Interviewer: The target is the prepilin-type N-terminal cleavage/methylation domain-containing protein from Nostoc: MSCKAFQALGTSTASSFNQAQQSYYLNHERFSTSLSELQTNIEPKMGKYNFFVKTINSPKKHEITYFYAVSSLSGLKSYVSAVAVIPDVNSKNNDILTITITCETNSPSQNKPTDPQIKNTDLSCGKEQFEIKH

The starting antibody Fv is: VH: EVQLVQSGAEVKKPGESLKISCKGSGYTFTDYNIGWVRQMPGKGLEWMGDIDPDDSDTYYSEKFKVQVTISADKSISTAYLQWSSLKASDTAMYYCAREDPSSDGRAMYWGQGTLVTVSS VL: DIVMTQTPLSLSVTPGQPASISCRSSQSLGAEMQGQKLHWYLQKPGQSPQLLIYEAFWRHEGVPDRFSGSGSGTDFTLKISRVEAEDVGVYYCMQTLQRPFTFGQGTKVEIK

The predicted pose of the binder on its target:
């Protein structure tokens, strides 16, 4: 299996996690801290990646959940994604939105990628990363 | 460029009041909690409590909650640790640390420490 | 409060030899796949503590790769593959799962 095929597993798993958390938030008004609640088939190790999650449900700071796909091979790039809550500025009812980002490291890395940053209503990738589009 | 700069060493007598400071720079001060850590001479680290400088929400470890006051002035990016009546047992090094908002408190940046000596 | 217990409390190591420090918590600091709320600090003589390892596994930026962390749940280990003179100091584990945050007692590492 090629490097691109392994990396596609990392990115598709991050996308699946993001979508599951968005759906979970709509139903529970919090992000899940448990993969079993999300009803995903994500296992801690899949392909050439180790997967990690982190969830912050404190309304005093941004509510945000992260997914990490950290390479187990020296030649593969690693990924971090986030789902965050922002206010819907176009809503009359103080509704909220969820927004996502998925970030790829500029170079192959077996280190935990720096977390995406949120400022106001915008997510951005961390140091030495770029945003990938769906 | 993130820095936490603490006020200088203090020599005090029992019964005196004291307020020491921790000034943050190089980041948005209100985005991170500031925690306080005590280290008595020759002893380990003890977490005392922290503050969210955006709204002044404060948590105290039970051991310290009647002994000190933690506060912040976000207009000058400064957190404070304060005693109304010092005891000799308050003699220690006091550190401030910036706590990661994503975690409930991993501390990547520490002040240089403020030595407080309380003796008759 | 979550109690953090370090062993050993003191360690005397020949330069170039490995060292291992254990940290145990009175309750789980995270599920296997989740970030463990366990961090390792080094306080060198006369200095402020500095972060070495966060979330049990990840080296902080600038930390040499001779430092590694492992463990999950209640049992955690910090390893130094080859101790150097600059590694002298007191090592602390710290939990941040819940307030009050708590440190282990510290492990003093010396060169013999």
């Amino acid at each position: 299996m090629s490097c691109k095929a392994f990396q596609a597993l990392g990115t598709s798993t991050a996308s699946s996690f993001n979508q599951a958390q968005q759906s979970y938030y709509l139903n529970h008004e919090r992000f899940s801290t448990s993969l079993s609640e999300l009803q995903t088939n994500i296992e801690p190790k899949m392909g050439k990646y180790n997967f990690f999650v982190k969830t912050i449900n404190s309304p005093k700071k941004h509510e945000i959940t992260y997914f990490y796909a950290v390479s187990s091979l020296s030649g593969l790039k690693s990924y971090v994604s986030a789902v965050a809550v922002i206010p819907d500025v176009n809503s009359k009812n103080n509704d909220i939105l969820t927004i996502t980002i998925t970030c790829e490291t500029n170079s192959p890395s077996q280190n935990k990628p720096t977390d995406p940053q949120i400022k106001n209503t915008d997510l951005s990738c961390g140091k030495e990363q770029f945003e990938i589009k769906h | 460029e993130v820095q936490l700069v603490q006020s200088g060493a203090e020599v005090k007598k029992p019964g005196e009041s004291l307020k020491i400071s921790c000034k943050g720079s190089g980041y948005t001060f209100t985005d991170y909690n500031i925690g306080w850590v005590r280290q008595m001479p020759g002893k380990g680290l003890e977490w005392m409590g922290d503050i969210d400088p955006d709204d002044s929400d404060t948590y105290y470890s039970e051991k310290f909650k009647v002994q000190v006051t933690i506060s912040a002035d976000k207009s000058i990016s400064t957190a404070y640790l304060q005693w109304s009546s010092l005891k000799a047992s308050d003699t220690a090094m006091y550190y401030c640390a910036r706590e990661d908002p994503s975690s409930d408190g991993r501390a990547m940046y520490w002040g240089q420490g403020t030595l407080v000596t309380v003796s008759s | 409060d979550i109690v953090m217990t370090q062993t050993p409390l003191s360690l005397s190591v020949t330069p170039g030899q490995p060292a291992s420090i254990s940290c145990r918590s009175s309750q789980s600091l995270g599920a296997e796949m989740q970030g463990q709320k366990l961090h390792w600090y080094l306080q060198k003589p006369g200095q402020s503590p500095q972060l070495l390892i966060y979330e049990a596994f990840w080296r902080h930026e600038g930390v040499p790769d001779r430092f590694s962390g492992s463990g999950s749940g209640t049992d955690f280990t910090l390893k130094i593959s080859r101790v150097e003179a600059e590694d002298v100091g007191v090592y602390y584990c710290m939990q941040t799962l819940q307030r009050p945050f708590t440190f282990g007692q510290g492990t003093k590492v010396e060169i013999k």

Designer: Every structure and outcome here is computed, with nothing measured in a lab.

Interviewer: Numbering each chain sequentially, with H: for heavy, L: for light and no prefix for the target, what does H:Ser102Leu do?

Designer: Predicted affinity hardly moves, so the start remains the running best. H:Ser102, in CDR-H3, only grazes Lys54 and Ile56. The leucine variant has no reliable pose, leaving its contacts unknown.

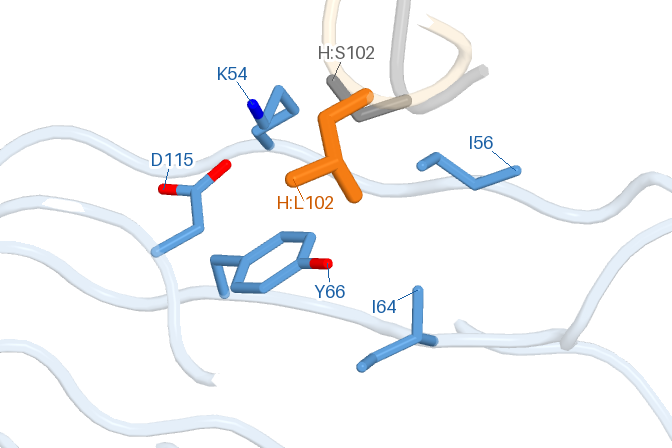
H:Ser102Leu is overlaid on the earlier pose, with the old side chain gray, the new one orange, and target residues Lys54, Ile56, Ile64, Tyr66 and Asp115 blue. The close-ups each come from a single predicted structure, whose polar contacts are dashed; the discussion ignores those that don't recur across predictions.

Interviewer: What about L:Tyr54Leu, in the framework?

Designer: Computed binding goes down, and the tyrosine stays. It rests against Lys112, and an aromatic face may suit that long, charged side chain better than leucine does, though the variant cannot be placed with confidence.

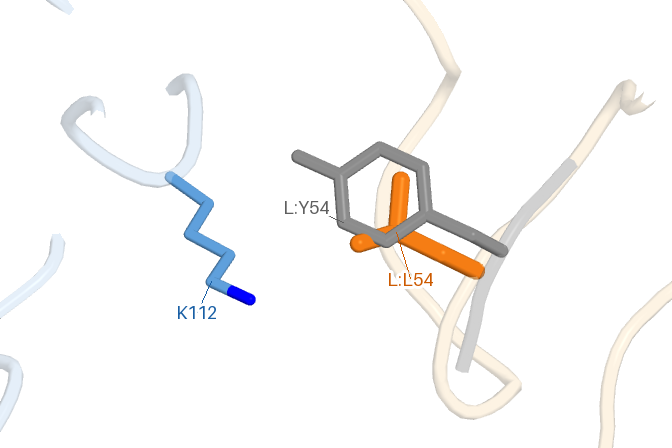
L:Tyr54Leu is shown beside target Lys112.

Interviewer: And H:Asp55Gly, in CDR-H2?

Designer: The calculation has no real preference, so the aspartate is retained. Glycine gives up a salt bridge to Lys60 and makes no lasting contact. Nearby H:Asp57 also pairs with that lysine, which may cushion the loss.

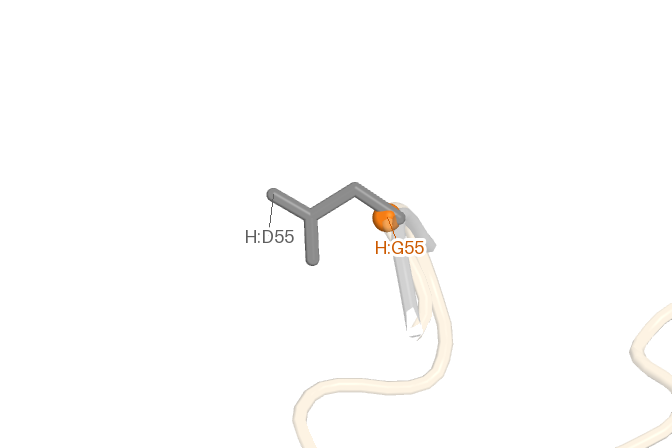
H:Asp55Gly is shown with the old binder overlaid on the new pose and no target residue close enough to draw.

Interviewer: How does L:Glu55Arg fare?

Designer: It is less likely to bind, by the model, and is dropped. This CDR-L2 glutamate forms a salt bridge with Lys112. The variant's pose is uncertain, but arginine would plausibly turn attraction into repulsion.

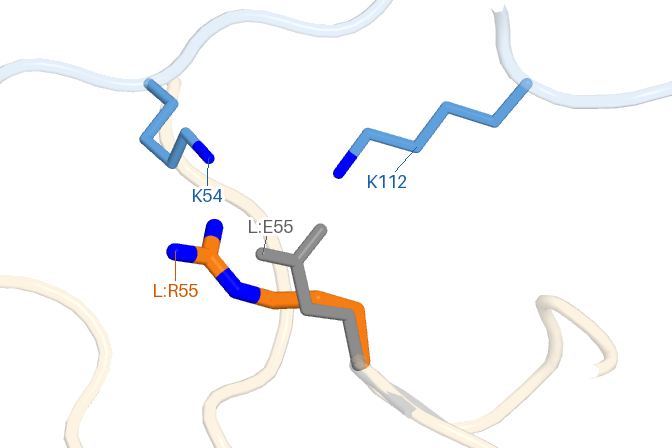
L:Glu55Arg is overlaid on the earlier pose near target Lys54 and Lys112.

Interviewer: What happens with L:Gly35Ile, in CDR-L1?

Designer: Predicted affinity increases greatly, making this the running best. Glycine merely brushes Val53. Isoleucine nestles against Phe52, Lys54 and Tyr68, while its backbone hydrogen-bonds to that of Val53. It appears to cover a hydrophobic patch while fastening the loop to a target strand.

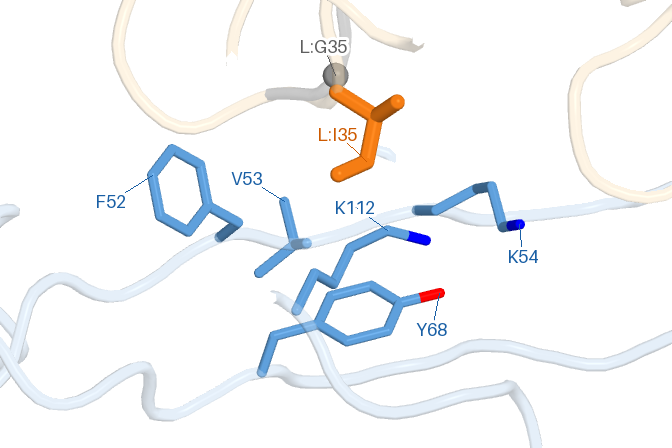
L:Gly35Ile is shown among target Phe52, Val53, Lys54, Tyr68 and Lys112.

Interviewer: On that background, what does H:Asp52Val do?

Designer: The calculation disfavors it, so aspartate stays. H:Asp52, paired with Lys61 at the start, bridges to Lys60 in the running best. Valine has no stable contact, and the H:Asp55 bridge to Lys60 also disappears, suggesting that H:Asp52 helps position this acidic loop.

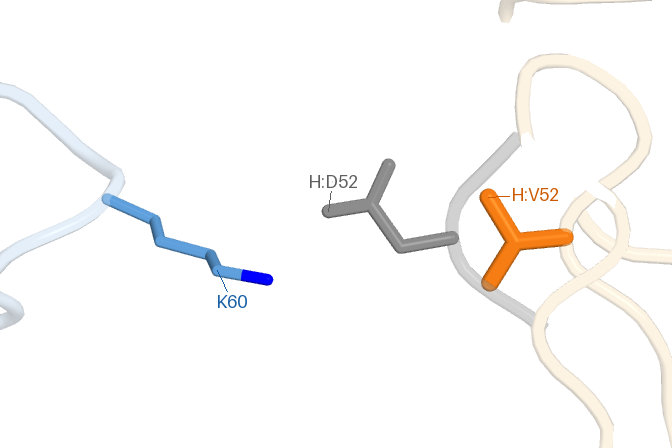
H:Asp52Val is shown near target Lys60.

Interviewer: And H:Asp104Pro, in CDR-H3?

Designer: Computed binding goes down sharply, and the variant is set aside. The aspartate has no persistent target contact and the proline variant has no dependable pose, so contacts don't explain the drop.

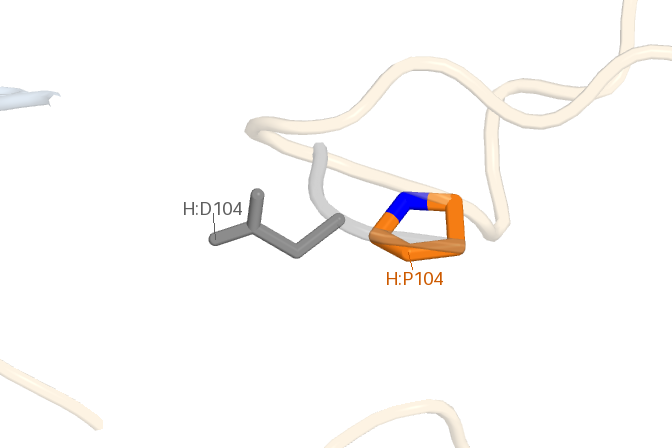
H:Asp104Pro is shown with no target residue close enough to draw.

Interviewer: What comes of L:Met33Val?

Designer: Predicted affinity decreases steeply, so methionine is kept. It lies against Leu35, Pro44 and Phe51 and shares a backbone hydrogen bond with Val53. Short, branched valine may lack the reach for that hydrophobic surface, although its placement is unresolved.

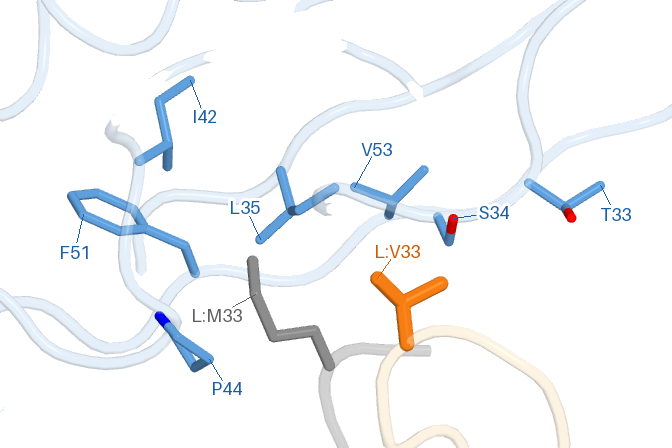
L:Met33Val is shown with target residues including Leu35, Pro44, Phe51 and Val53.

Interviewer: How about the pair H:Ser102Tyr/L:Lys37Met?

Designer: It is favored by the calculation and becomes the running best. Where serine only skims Lys54 and Asp115, tyrosine meets Ile118. L:Lys37 has no steady partner, whereas methionine leans on Lys54. L:Glu55 also gains a salt bridge to Lys54, and L:Ile35 reaches Lys112. Added hydrophobic contact and less positive charge near Lys54 could both help, but neither mutation can be credited alone.

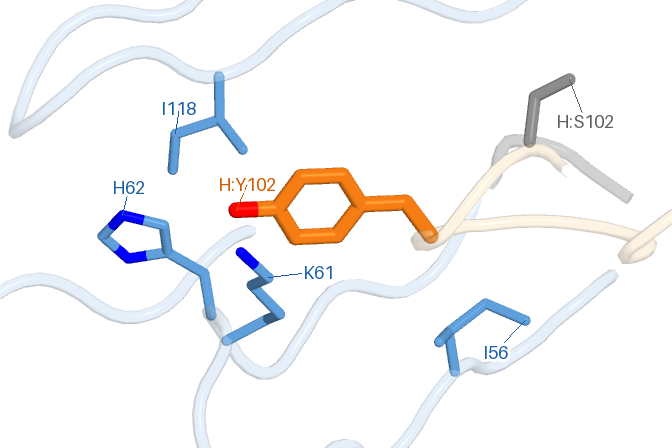
H:Ser102Tyr is shown near target Ile56, Lys61, His62 and Ile118, with the old binder overlaid on the new pose.

Interviewer: What does H:Tyr102Val/L:Ile35Tyr do?

Designer: By the model, it is far less likely to bind, and neither mutation is kept. H:Val102 loses Ile118. L:Tyr35 holds the Val53 backbone bond and the Lys54 contact but leaves Phe52, Tyr68 and Lys112. The H:Asp55 bridge and the L:Met37 contact also go. H:Ser103 picks up Lys54 and Ile56, but H:Asp104 approaches the similarly charged Asp115. Either mutation could be responsible.

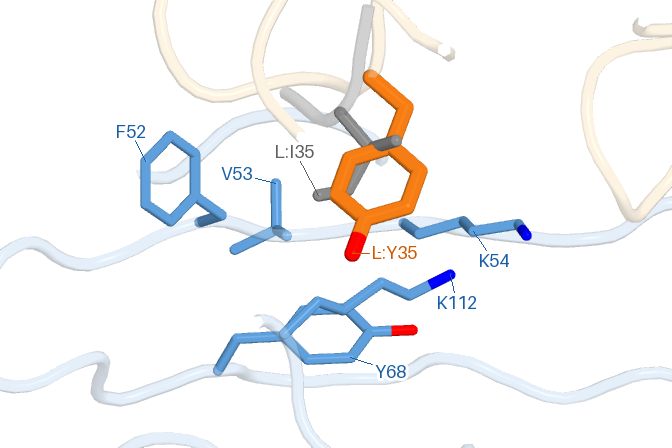
L:Ile35Tyr is shown among target Phe52, Val53, Lys54, Tyr68 and Lys112.

Interviewer: And H:Asp104Pro on the current running best?

Designer: This time computed binding goes up, and the proline is carried forward. Unlike the unengaged aspartate, it sits against Ile56. H:Tyr102 gains Ile64, although L:Ile35 loses Lys112. Proline restricts the backbone, perhaps into a shape that fits only with H:Ser102Tyr/L:Lys37Met in place.

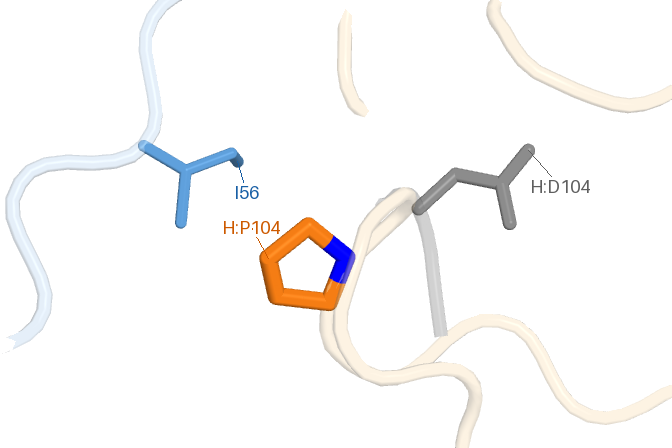
H:Asp104Pro is shown beside target Ile56.

Interviewer: What about L:Ile35Lys?

Designer: The calculation strongly disfavors it, so isoleucine stays. No trustworthy pose emerges, but a positive charge probably fits poorly where isoleucine touches Phe52, Tyr68 and the already positive Lys54.

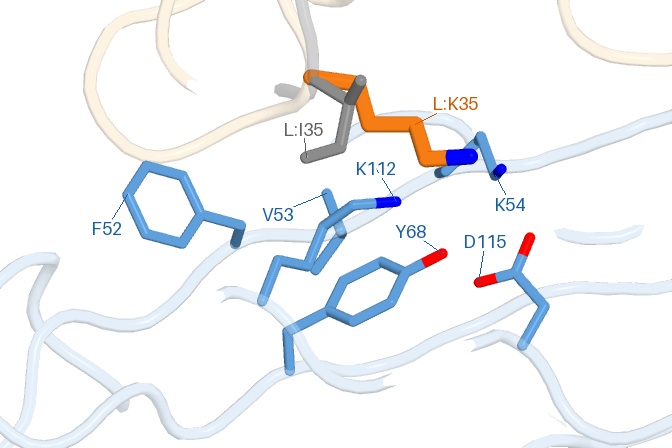
L:Ile35Lys is overlaid on the earlier pose near target residues including Phe52, Lys54, Tyr68 and Lys112.

Interviewer: How does H:Pro101Arg compare?

Designer: Predicted affinity is about level, and the running best stands. Proline just grazes Ile56, while arginine lies against Lys61, bringing like charges together. Elsewhere, L:Glu61 gains a salt bridge to Lys127. The new contacts and the repulsion may cancel.

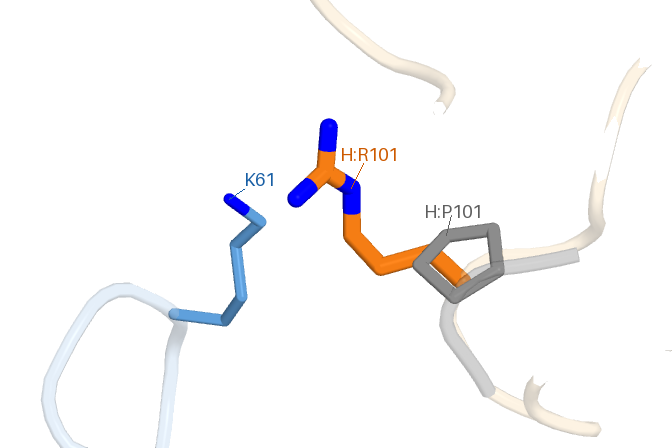
H:Pro101Arg is shown beside target Lys61.

Interviewer: What happens with L:Ile35Ser?

Designer: Computed binding goes down, so it is not adopted. Serine retains the Lys54 contact and the Val53 backbone bond, and adds a hydrogen bond to that backbone. However, it loses Phe52 and Tyr68, and L:Glu55 loses Lys112. New contacts from H:Asp31, L:Tyr54 and L:Glu61 don't compensate. Covering the aromatic patch seems to matter more than extra hydrogen bonding.

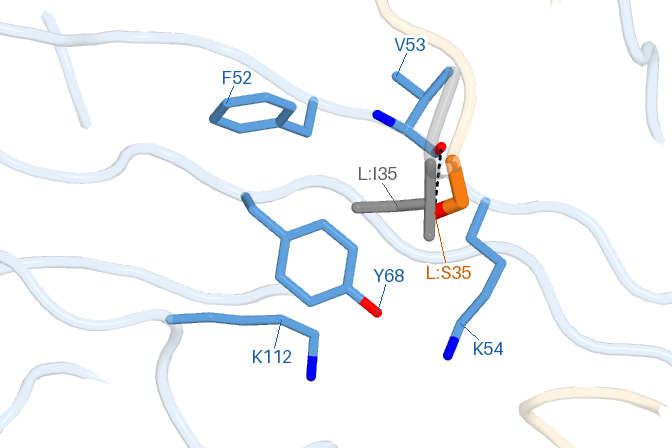
L:Ile35Ser is shown among target Phe52, Val53, Lys54, Tyr68 and Lys112.

Interviewer: And H:Tyr102Glu/L:Met33Phe?

Designer: There is a large decrease in predicted affinity, and both are discarded. H:Glu102 preserves tyrosine's backbone hydrogen bond to Lys54 and bonds to Tyr66, but abandons Ile56 and Ile64 and puts negative charge near Asp115. L:Phe33 trades Phe51 for Ser34. H:Pro104 also loses Ile56, and L:Glu55 its bridge to Lys54. Both sites give up hydrophobic contact, so the blame cannot be assigned to just one.

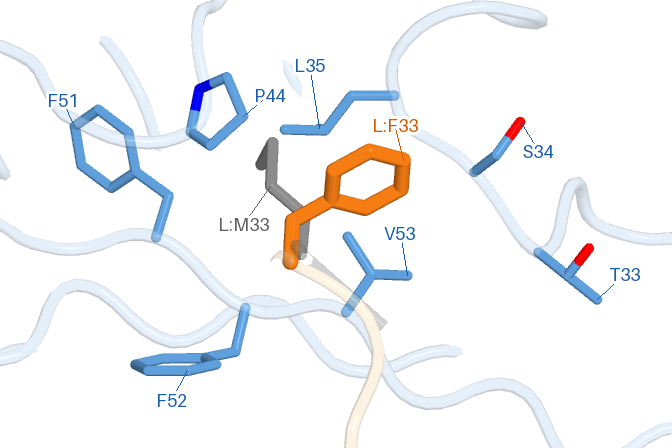
L:Met33Phe is shown with target residues including Ser34, Leu35, Pro44 and Phe51.

Interviewer: What does H:Ser103Tyr do?

Designer: It makes binding much less likely, by the model, so serine remains. Tyrosine presses against Lys54, which serine barely reaches, and L:Glu32 gains Pro44. Yet H:Tyr102 loses its backbone bond to Lys54, L:Met37 leaves that lysine, and H:Pro104 leaves Ile56. The bulky ring seems to displace its neighbors.

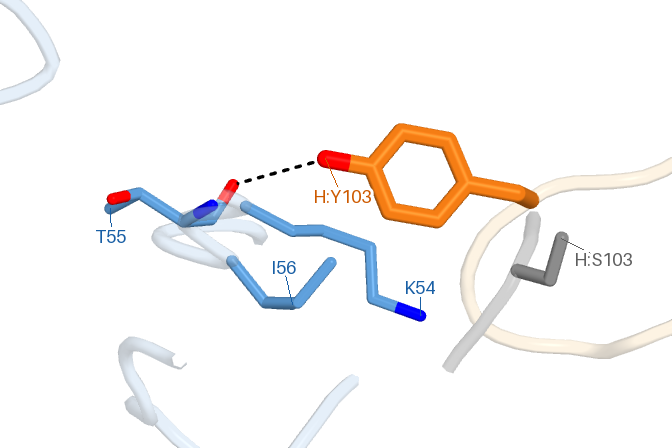
H:Ser103Tyr is shown near target Lys54, Thr55 and Ile56.

Interviewer: How does L:Gln34Glu fare?

Designer: Computed binding is essentially unchanged, and glutamine stays. It hydrogen-bonds to the backbone of Thr33, whereas glutamate only skims Thr33 and Val53. That bond apparently contributes little.

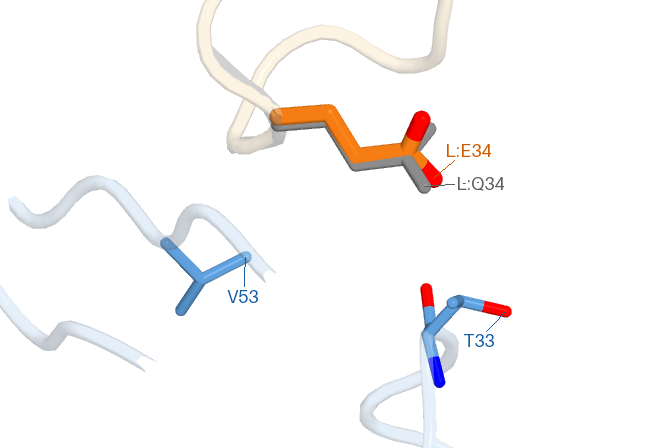
L:Gln34Glu is shown near target Thr33 and Val53.

Interviewer: Which design is best overall?

Designer: The one carrying H:Ser102Tyr/H:Asp104Pro/L:Gly35Ile/L:Lys37Met, with a confidently modelled interface and predicted affinity far above the start: VH: EVQLVQSGAEVKKPGESLKISCKGSGYTFTDYNIGWVRQMPGKGLEWMGDIDPDDSDTYYSEKFKVQVTISADKSISTAYLQWSSLKASDTAMYYCAREDPYSPGRAMYWGQGTLVTVSS VL: DIVMTQTPLSLSVTPGQPASISCRSSQSLGAEMQIQMLHWYLQKPGQSPQLLIYEAFWRHEGVPDRFSGSGSGTDFTLKISRVEAEDVGVYYCMQTLQRPFTFGQGTKVEIK

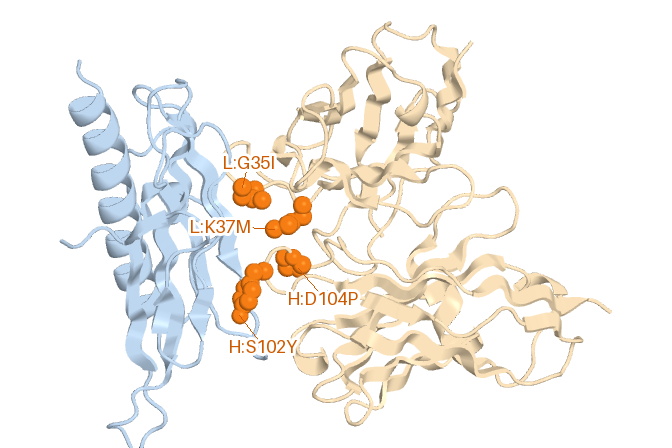
The whole final complex is shown with the target pale blue, the binder pale orange and side chains that differ from the start as orange spheres.

Interviewer: What does this target want from a binder?

Designer: The predictions favor a CDR-L1 that pairs its backbone with Val53 and supplies well-fitted hydrophobic side chains: long, flexible L:Met33 for Leu35, Pro44 and Phe51, and branched L:Ile35 for Phe52 and Tyr68. Nearby, L:Met37 meets Lys54 and aromatic L:Trp58 covers Phe52, Val70 and Lys112. In CDR-H3, they favor H:Tyr102 against Ile56 and Ile64, with H:Pro104 helping only in the background containing H:Tyr102 and L:Met37.

They also favor acids facing the target's lysines: L:Glu55 for Lys54 and Lys112, and H:Asp52, H:Asp55 and H:Asp57 around Lys60, though H:Asp55 looks dispensable in the starting design.

The calculations argue against lysine or serine replacing L:Ile35, valine replacing L:Met33 or H:Asp52, leucine replacing L:Tyr54, a charge reversal at L:Glu55, and a bulky ring in place of H:Ser103.